The target was cytidine deaminase from Acidithiobacillaceae: MNTPLIASEISEAVLAQLRKAAEEMLQRAYAPYSHFPVGAALLTGSGRIFQGCNIENAAYPSGLCAEAVAIGQMIATLGSRPIRAAYIACKGHSPAWPCGSCRQRLNEFASPTMWVYTATLAGSPQRMAFSDLLPNSFGAMNLQKGGCQ

The starting antibody Fv, numbered sequentially along its heavy chain (HC) and light chain (LC), was: VH: EVQLQESGPSLVKPSQTLSLTCSVTGDSITRGLWSWIRKFPGNKLEYMGYINDSGNTNYHPSLKSRISITRDTSKNQYYLQLNSVTTEDTATYYCARTELPYWGQGTSVTVSS VL: DIVLTQSPATLSVTPGDSVSLSCRASQSVYNELHWYQQKSHESPRLLIKYANQLVSGIPSRFSGSGSGTDFTLSINSVETEDFGMYFCQQEFDLPLTFGGGTKLEIK

Predicted starting complex, target first:
């Protein structure tokens, strides 16, 4: 058996709270064009949870993903801080991982050990380290190293 | 300005339950993380646990079997219960909001026969 | 649990001295380290958040530095109201933990 030490890192109780917060946002999502509502919940190191849902736009590039909305709530409430974990909820038959632009947005605040969970309403959550979702990422350190001046 | 005030007994006998109240003014306990922290003799601080804005709790693993944190949003109060106390639970107990922190003044609790 | 070790346990100085207090973590907490002051008969007061961010209303003689496992609180030109206890606290992972404290006292 190769059971990960999930309980020692994020307890089942905290994971259930994240799931509930993300799933509540599915009912509030504005997704009239794709019909694909997404809810997200973000966990801080101290245990605070922020939630968001996708907000689509007729001009698709102007839409906001659930993760971006949840980041906005976190920053507006507490200022900048690392994200310990993210939970993505969706309806349908298979879980959806964050899209590439959402991964880049999460990257700006991801802690080095950040976990990303995804699940459908009926499914068990799947988990992946954020560093596996966005390997070799462009980030703030790239801009600090003198750049291409 | 957010203010927190602890209240409860100053003396509790071993094996009894310690019950403390935190009264909060200047903010609603339905926002933020509302915590209990204790300071032992010798100035060691221990973060005991919290109740969050949704009413969900998280406890230090060493206390999980005997701690309970609850709230009454209509009174803007939250509570600590610590069961089966021993002399090792003698401490100054603080209520506090974390992340954007405000602390109560603390209440001294002695556990002795 | 992430253990925070503060040194020295006691620091005796005269007003006007500049001092540095150390906090070391048993594993990286990145920048999620805060500094508190507690004077006798008062509640703790947040001085520095996220290693180096001075809290509004705190005198500029206080500053914080470090990341990862090694953190420093510096006080330039200690004033008489600065004597008391200083604690570091990590917010990186549950359970949240505090250092053992450094007592800043008059020489």
């Amino acid at each position: 058996m190769n059971t990960p030490l999930i309980a020692s890192e994020i307890s089942e109780a905290v994971l259930a709270q994240l799931r509930k917060a993300a799933e509540e946002m599915l009912q509030r999502a504005y997704a009239p064009y794709s019909h694909f509502p997404v809810g997200a919940a973000l966990l801080t190191g101290s245990g605070r949870i922020f939630q968001g849902c996708n907000i689509e736009n007729a001009a698709y590039p102007s839409g906001l993903c659930a993760e971006a909305v949840a980041i906005g709530q976190m920053i507006a409430t507490l200022g900048s801080r690392p994200i310990r974990a993210a939970y993505i909820a969706c309806k349908g038959h298979s879980p959806a991982w964050p899209c590439g632009s959402c991964r880049q947005r999460l990257n700006e605040f991801a802690s080095p050990t950040m976990w990303v969970y995804t699940a459908t309403l009926a499914g068990s959550p799947q988990r992946m380290a954020f560093s596996d979702l966005l390997p070799n990422s462009f980030g703030a350190m790239n801009l600090q190293k003198g750049g291409c001046q | 300005e957010v203010q927190l005030q602890e209240s409860g007994p100053s003396l509790v006998k071993p094996s009894q339950t310690l019950s403390l109240t935190c009264s909060v003014t200047g903010d609603s306990i339905t926002r933020g993380l509302w915590s209990w922290i204790r300071k032992f003799p010798g100035n060691k601080l221990e973060y005991m646990g919290y109740i969050n804005d949704s009413g969900n709790t998280n406890y230090h693993p060493s206390l999980k079997s005997r701690i309970s944190i609850t709230r009454d949003t209509s009174k803007n109060q939250y509570y600590l219960q610590l069961n089966s106390v021993t002399t090792e639970d003698t401490a100054t107990y603080y209520c506090a909001r974390t992340e954007l922190p405000y602390w109560g003044q603390g209440t001294s609790v002695t556990v002795s026969s | 649990d992430i253990v925070l070790t503060q040194s020295p346990a006691t620091l005796s100085v005269t007003p006007g001295d500049s001092v540095s207090l150390s906090c070391r973590a048993s594993q990286s907490v990145y920048n999620e380290l805060h500094w508190y002051q507690q004077k006798s008969h008062e509640s703790p007061r947040l001085l520095i958040k996220y290693a180096n961010q001075l809290v509004s209303g705190i005198p500029s003689r206080f500053s914080g530095s470090g990341s990862g496992t090694d953190f420093t609180l510096s006080i330039n030109s200690v004033e008489t109201e600065d004597f008391g206890m200083y604690f570091c606290q990590q917010e990186f992972d549950l359970p949240l933990t505090f250092g053992g404290g450094t007592k800043l006292e008059i020489k």

All structures and effects described here came from a prediction model, and real binding may differ.

## Variant 1

Three mutations, HC D to T at position 53, HC T to F at position 57 and LC Y to G's acidic alternative, D, at position 30, were together predicted to be severely damaging. HC D53 had formed a salt bridge with target R48, HC T57 had grazed target Q17, and LC Y30 had rested against target P112. The variant could not be placed reliably, but losing both a charge pair and a nonpolar contact was a plausible cause.

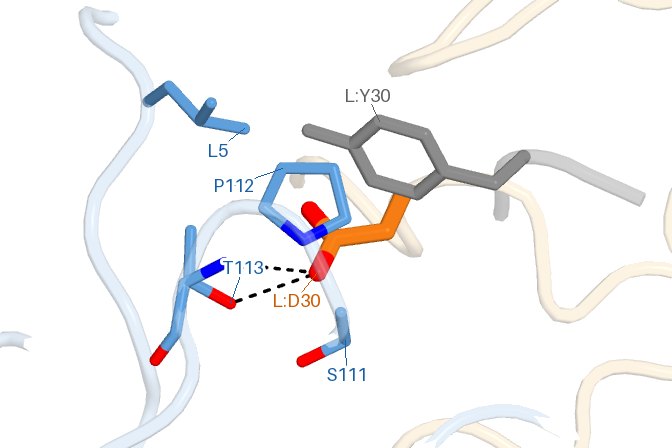
LC Y to D at position 30 is shown near target L5, S111, P112 and T113, with the old side chain gray, the new one orange and target residues blue. Throughout, dashed lines are the polar contacts of just the one model drawn; the description keeps to bonds found in a majority of the models.

## Variant 2

With HC D to A at position 53, HC T to I at position 57 and LC Y to G at position 30, predicted affinity decreased sharply from the start. No dependable binding mode emerged. Alanine could not pair with target R48, and glycine had no side chain to cover target P112, although neither loss was tested alone.

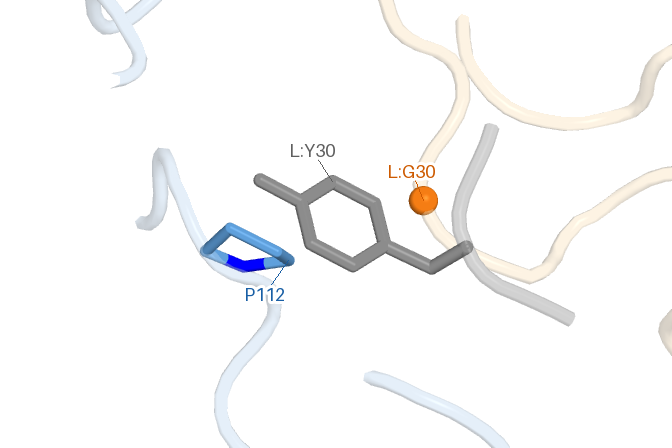
LC Y to G at position 30 is shown beside target P112.

## Variant 3

Combining HC N to R at position 56 with LC L to F at position 94 gave a much poorer predicted binder. HC N56 had lain against target Q17, while LC L94 had only brushed target G45 and S46. The new arrangement was uncertain. Arginine may have been repelled by nearby target K20, or phenylalanine may have been too bulky.

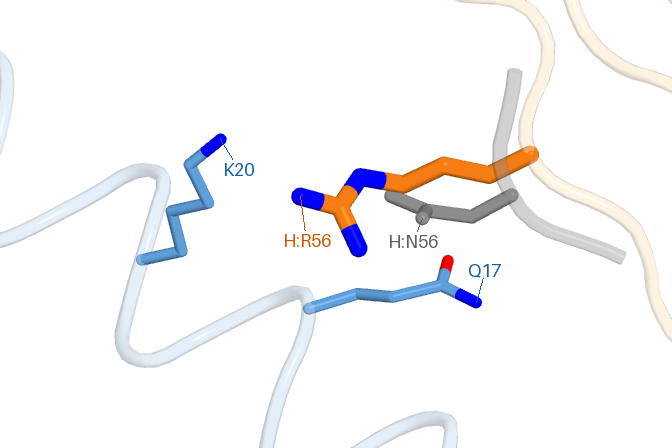
HC N to R at position 56 is shown with target Q17 and K20.

## Variant 4

LC E to D at position 91 was predicted to be strongly deleterious. The glutamate had touched target S46 and hydrogen-bonded to it, and with aspartate the model found no convincing complex. Since aspartate keeps the charge but is one methylene shorter, the likely problem in this design was reach.

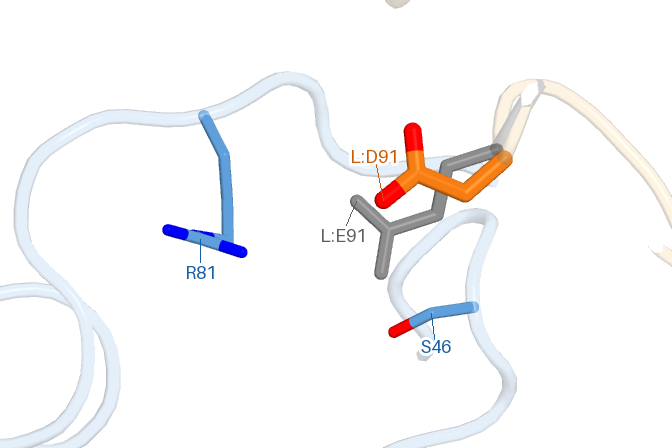
LC E to D at position 91 is shown with target S46 and R81.

## Variant 5

HC N to R at position 52, HC N to L at position 56 and LC Y to E at position 50 made a far poorer predicted binder than the start. Both asparagines had been next to target Q17. LC Y50 had hydrogen-bonded to target R81 and lain against both R81 and P82. Glutamate could in principle pair with arginine, but it lacks tyrosine's broad ring. With no trustworthy structure, the cause remained open.

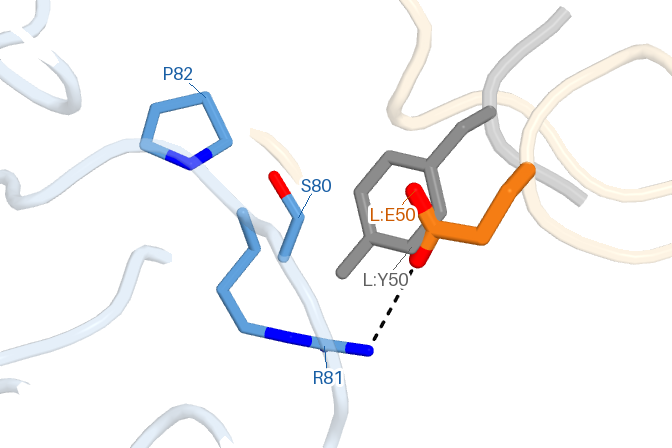
LC Y to E at position 50 is shown with target S80, R81 and P82.

## Variant 6

HC D to E at position 53, HC N to D at position 58 and LC Y to M at position 30 were jointly predicted to be advantageous, and the variant became the running best. The longer HC E53 kept the salt bridge to target R48 and also packed against it. HC D58 settled onto target V14, which the asparagine had hardly reached. LC M30 spread across target P82, S111 and P112, where tyrosine had covered only P112.

Elsewhere, HC N52 gained a hydrogen bond to target Q17 and LC D93 drew against target R84, while LC E91 lost its hydrogen bond to target S46. Broader packing probably outweighed that loss, though this comparison could not divide the credit.

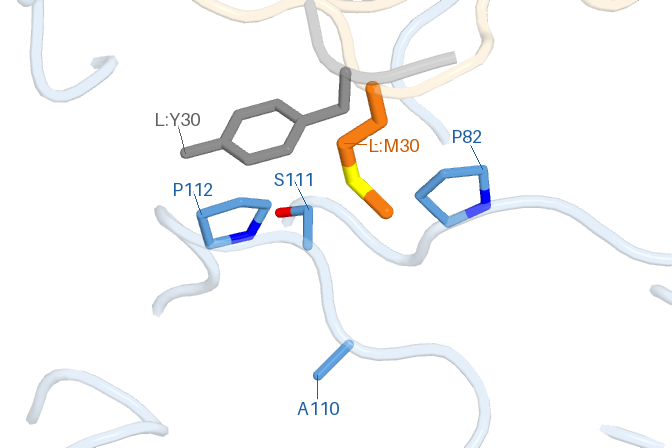
LC Y to M at position 30 is shown with target P82, A110, S111 and P112.

## Variant 7

Predicted affinity increased again with HC L to E at position 100 and LC N to E at position 31, and both were carried forward. HC L100 had touched target L78, but neither glutamate made a lasting target contact. LC Y50 gained packing against target R81, and HC E99 lost a hydrogen bond to target T44. These contacts did not explain the gain. Longer-range attraction to the site's arginines was one possibility.

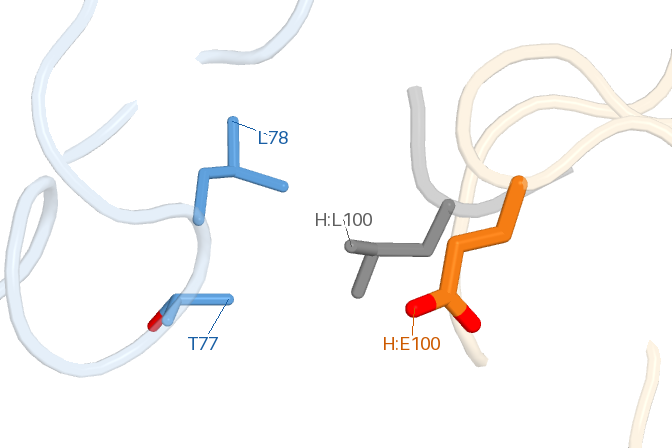
HC L to E at position 100 is shown near target T77 and L78.

## Variant 8

LC Q to F at position 27 and LC L to H at position 94 were predicted to be highly damaging to the running best. LC Q27 had skimmed target I6, whereas phenylalanine packed against target L5 and T113. LC L94 had lightly touched target S8, G45, S46 and G47, and histidine lightly touched G45 and R84. The contacts gave no clear reason for the decline, and the added packing did not prevent it.

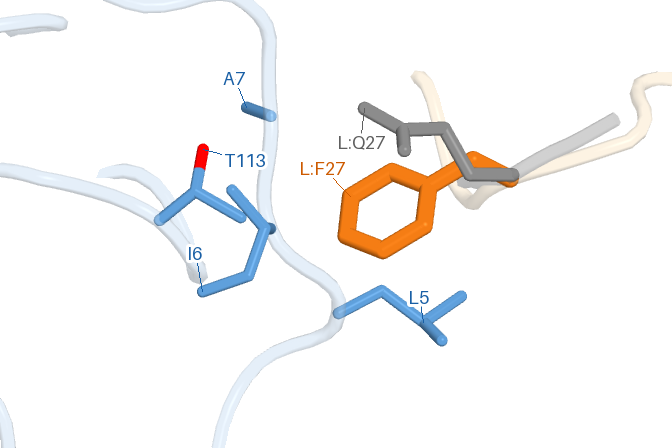
LC Q to F at position 27 is shown with target L5, I6, A7 and T113.

## Variant 9

LC M to Y at position 30, which restored the starting residue, caused a large decrease in predicted affinity. Tyrosine kept the contact with target P112 but gave up P82 and S111. LC F92 also left target P112, and distant HC D58 lost its hydrogen bond to target S11 and its packing on V14. Flexible methionine apparently fitted this proline-rich surface better than a rigid ring, which may have shifted the whole Fv. This suggested that methionine had contributed to the gain in variant 6.

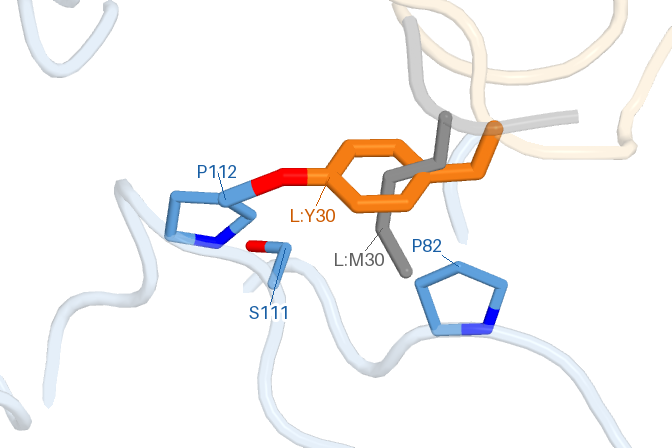
LC M to Y at position 30 is shown with target P82, S111 and P112.

## Variant 10

A much poorer predicted binder than the running best resulted from HC L to V at position 33, LC Q to R at position 27 and LC D to Y at position 93. HC L33 had lain over target S46, G47 and R48, and LC Q27 had been marginal to the interface. LC D93 had hydrogen-bonded to target S8 and formed a salt bridge with R84. The variant's placement was unreliable, perhaps because valine had less reach and tyrosine could not replace the charge.

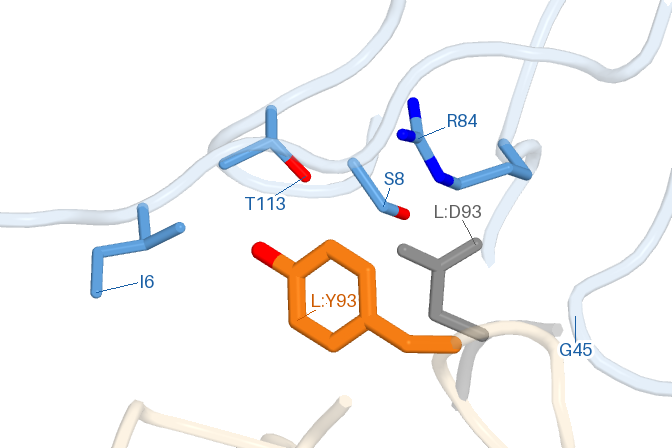
LC D to Y at position 93 is shown on the earlier design's pose, with target I6, S8, G45, R84 and T113.

## Variant 11

HC N to D at position 56 was predicted to be beneficial, and it joined the running best. Aspartate, nearly the same shape as asparagine, stayed against target Q17 and added a salt bridge to target K20. HC Y50 also gained a hydrogen bond to Q17, while HC L33 lost contact with target S46. The new charge pair was the likeliest explanation, consistent with the poor showing of the variants that had carried arginine or leucine here.

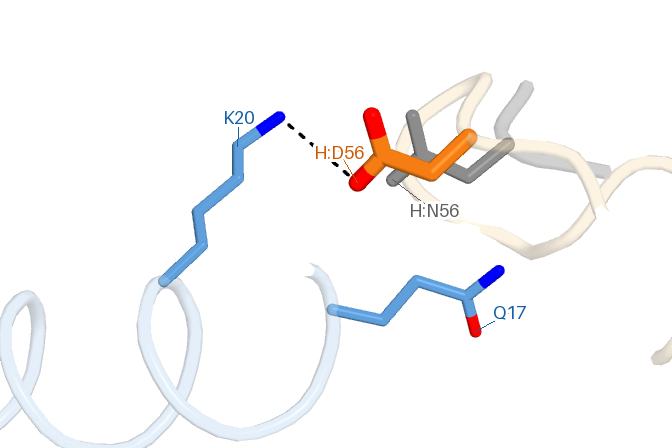
HC N to D at position 56 is shown with target Q17 and K20.

## Variant 12

Predicted affinity decreased steeply with HC S to L at position 54, HC E to F at position 99 and LC D to G at position 93. HC S54 had made only glancing contact with target K20. HC E99, however, had hydrogen-bonded to target S46, touched L78 and formed a salt bridge with R48, while LC D93 had paired with target R84. No credible complex was obtained, plausibly because both arginines had lost an acidic partner.

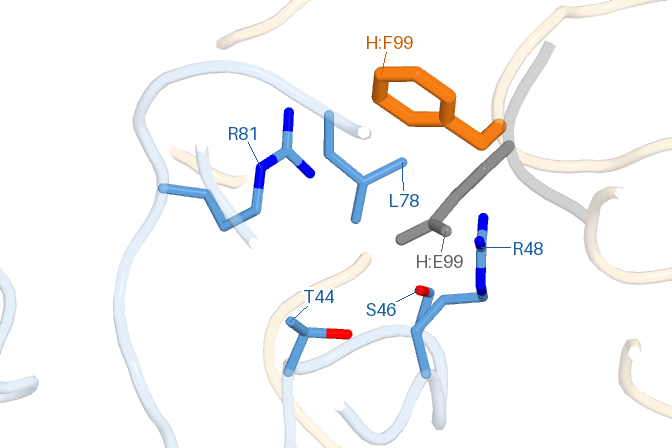
HC E to F at position 99 is shown with target T44, S46, R48, L78 and R81.

## Variant 13

LC E to D at position 91, now made in the updated running best, was predicted to be neutral and was not kept. Aspartate touched target S46 as glutamate had, and its backbone hydrogen-bonded to the backbone of S46. Unlike in variant 4, the parent glutamate had already lost its own hydrogen bond, so shortening it probably cost little. The predicted effect of one mutation thus depended on the design around it.

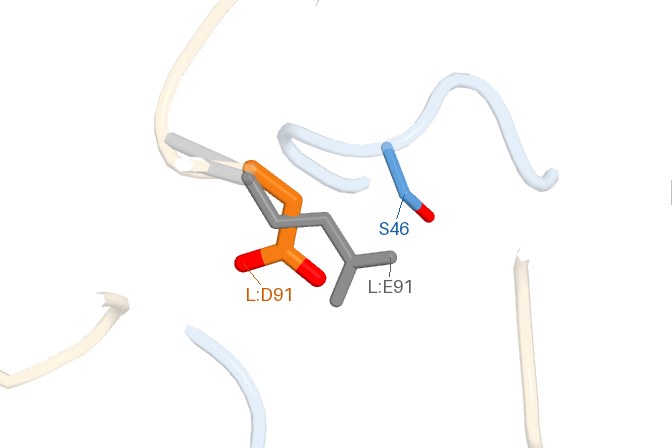
LC E to D at position 91 is shown beside target S46.

## Variant 14

LC Y to H at position 50, LC F to R at position 92 and LC D to R at position 93 were predicted to be very deleterious in combination. LC Y50 had engaged target R81, LC F92 had covered target S111 and P112, and LC D93 had bridged to target R84. The model could not settle on a binding mode. Lost aromatic packing and positive charge placed near R84 may both have contributed.

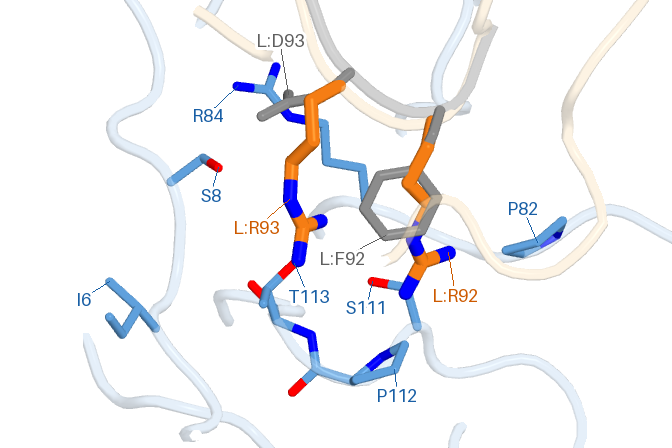
LC F to R at position 92 and D to R at position 93 are shown on the earlier design's pose, with target I6, S8, P82, R84, S111, P112 and T113.

## The final design

Variant 11 was the best overall, carrying HC E53, D56, D58 and E100 with LC M30 and E31. It was a far better predicted binder than the start, although its modelled interface was only moderately certain.

Its sequence was: VH: EVQLQESGPSLVKPSQTLSLTCSVTGDSITRGLWSWIRKFPGNKLEYMGYINESGDTDYHPSLKSRISITRDTSKNQYYLQLNSVTTEDTATYYCARTEEPYWGQGTSVTVSS VL: DIVLTQSPATLSVTPGDSVSLSCRASQSVMEELHWYQQKSHESPRLLIKYANQLVSGIPSRFSGSGSGTDFTLSINSVETEDFGMYFCQQEFDLPLTFGGGTKLEIK

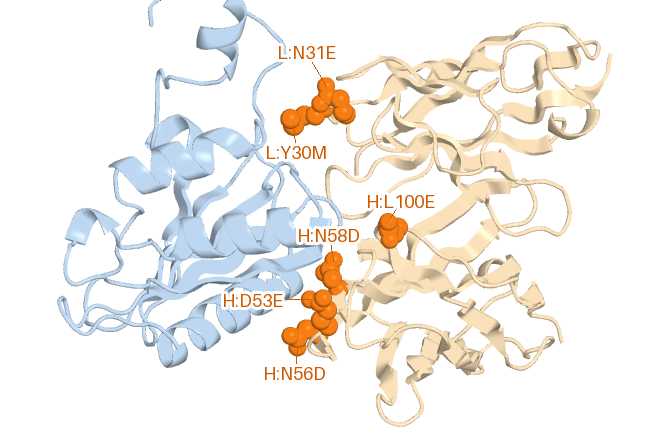
The whole final complex is shown with the target pale blue, the binder pale orange and side chains that differ from the start as orange spheres.

## What the target wanted

The predictions favored acidic side chains facing the target's basic residues: HC E53 and E99 at R48, HC D56 at K20 and LC D93 at R84. Hydrogen-bonding groups complemented them, with HC Y50, N52 and the T57 backbone at target Q17, HC D58 at target S11 and LC Y50 at target R81. Nonpolar packing came from HC L33 over target G47 and R48, and from LC M30 and F92 around target P112. The best-isolated preferences were aspartate over asparagine at HC 56 and methionine over tyrosine at LC 30. At LC 91, glutamate was the safer predicted choice across designs.

The predictions disfavored removing the salt-bridging acids, introducing arginine near this already basic site, and placing rings at LC 94. Those warnings came from combined mutations, so they were less certain for any single position.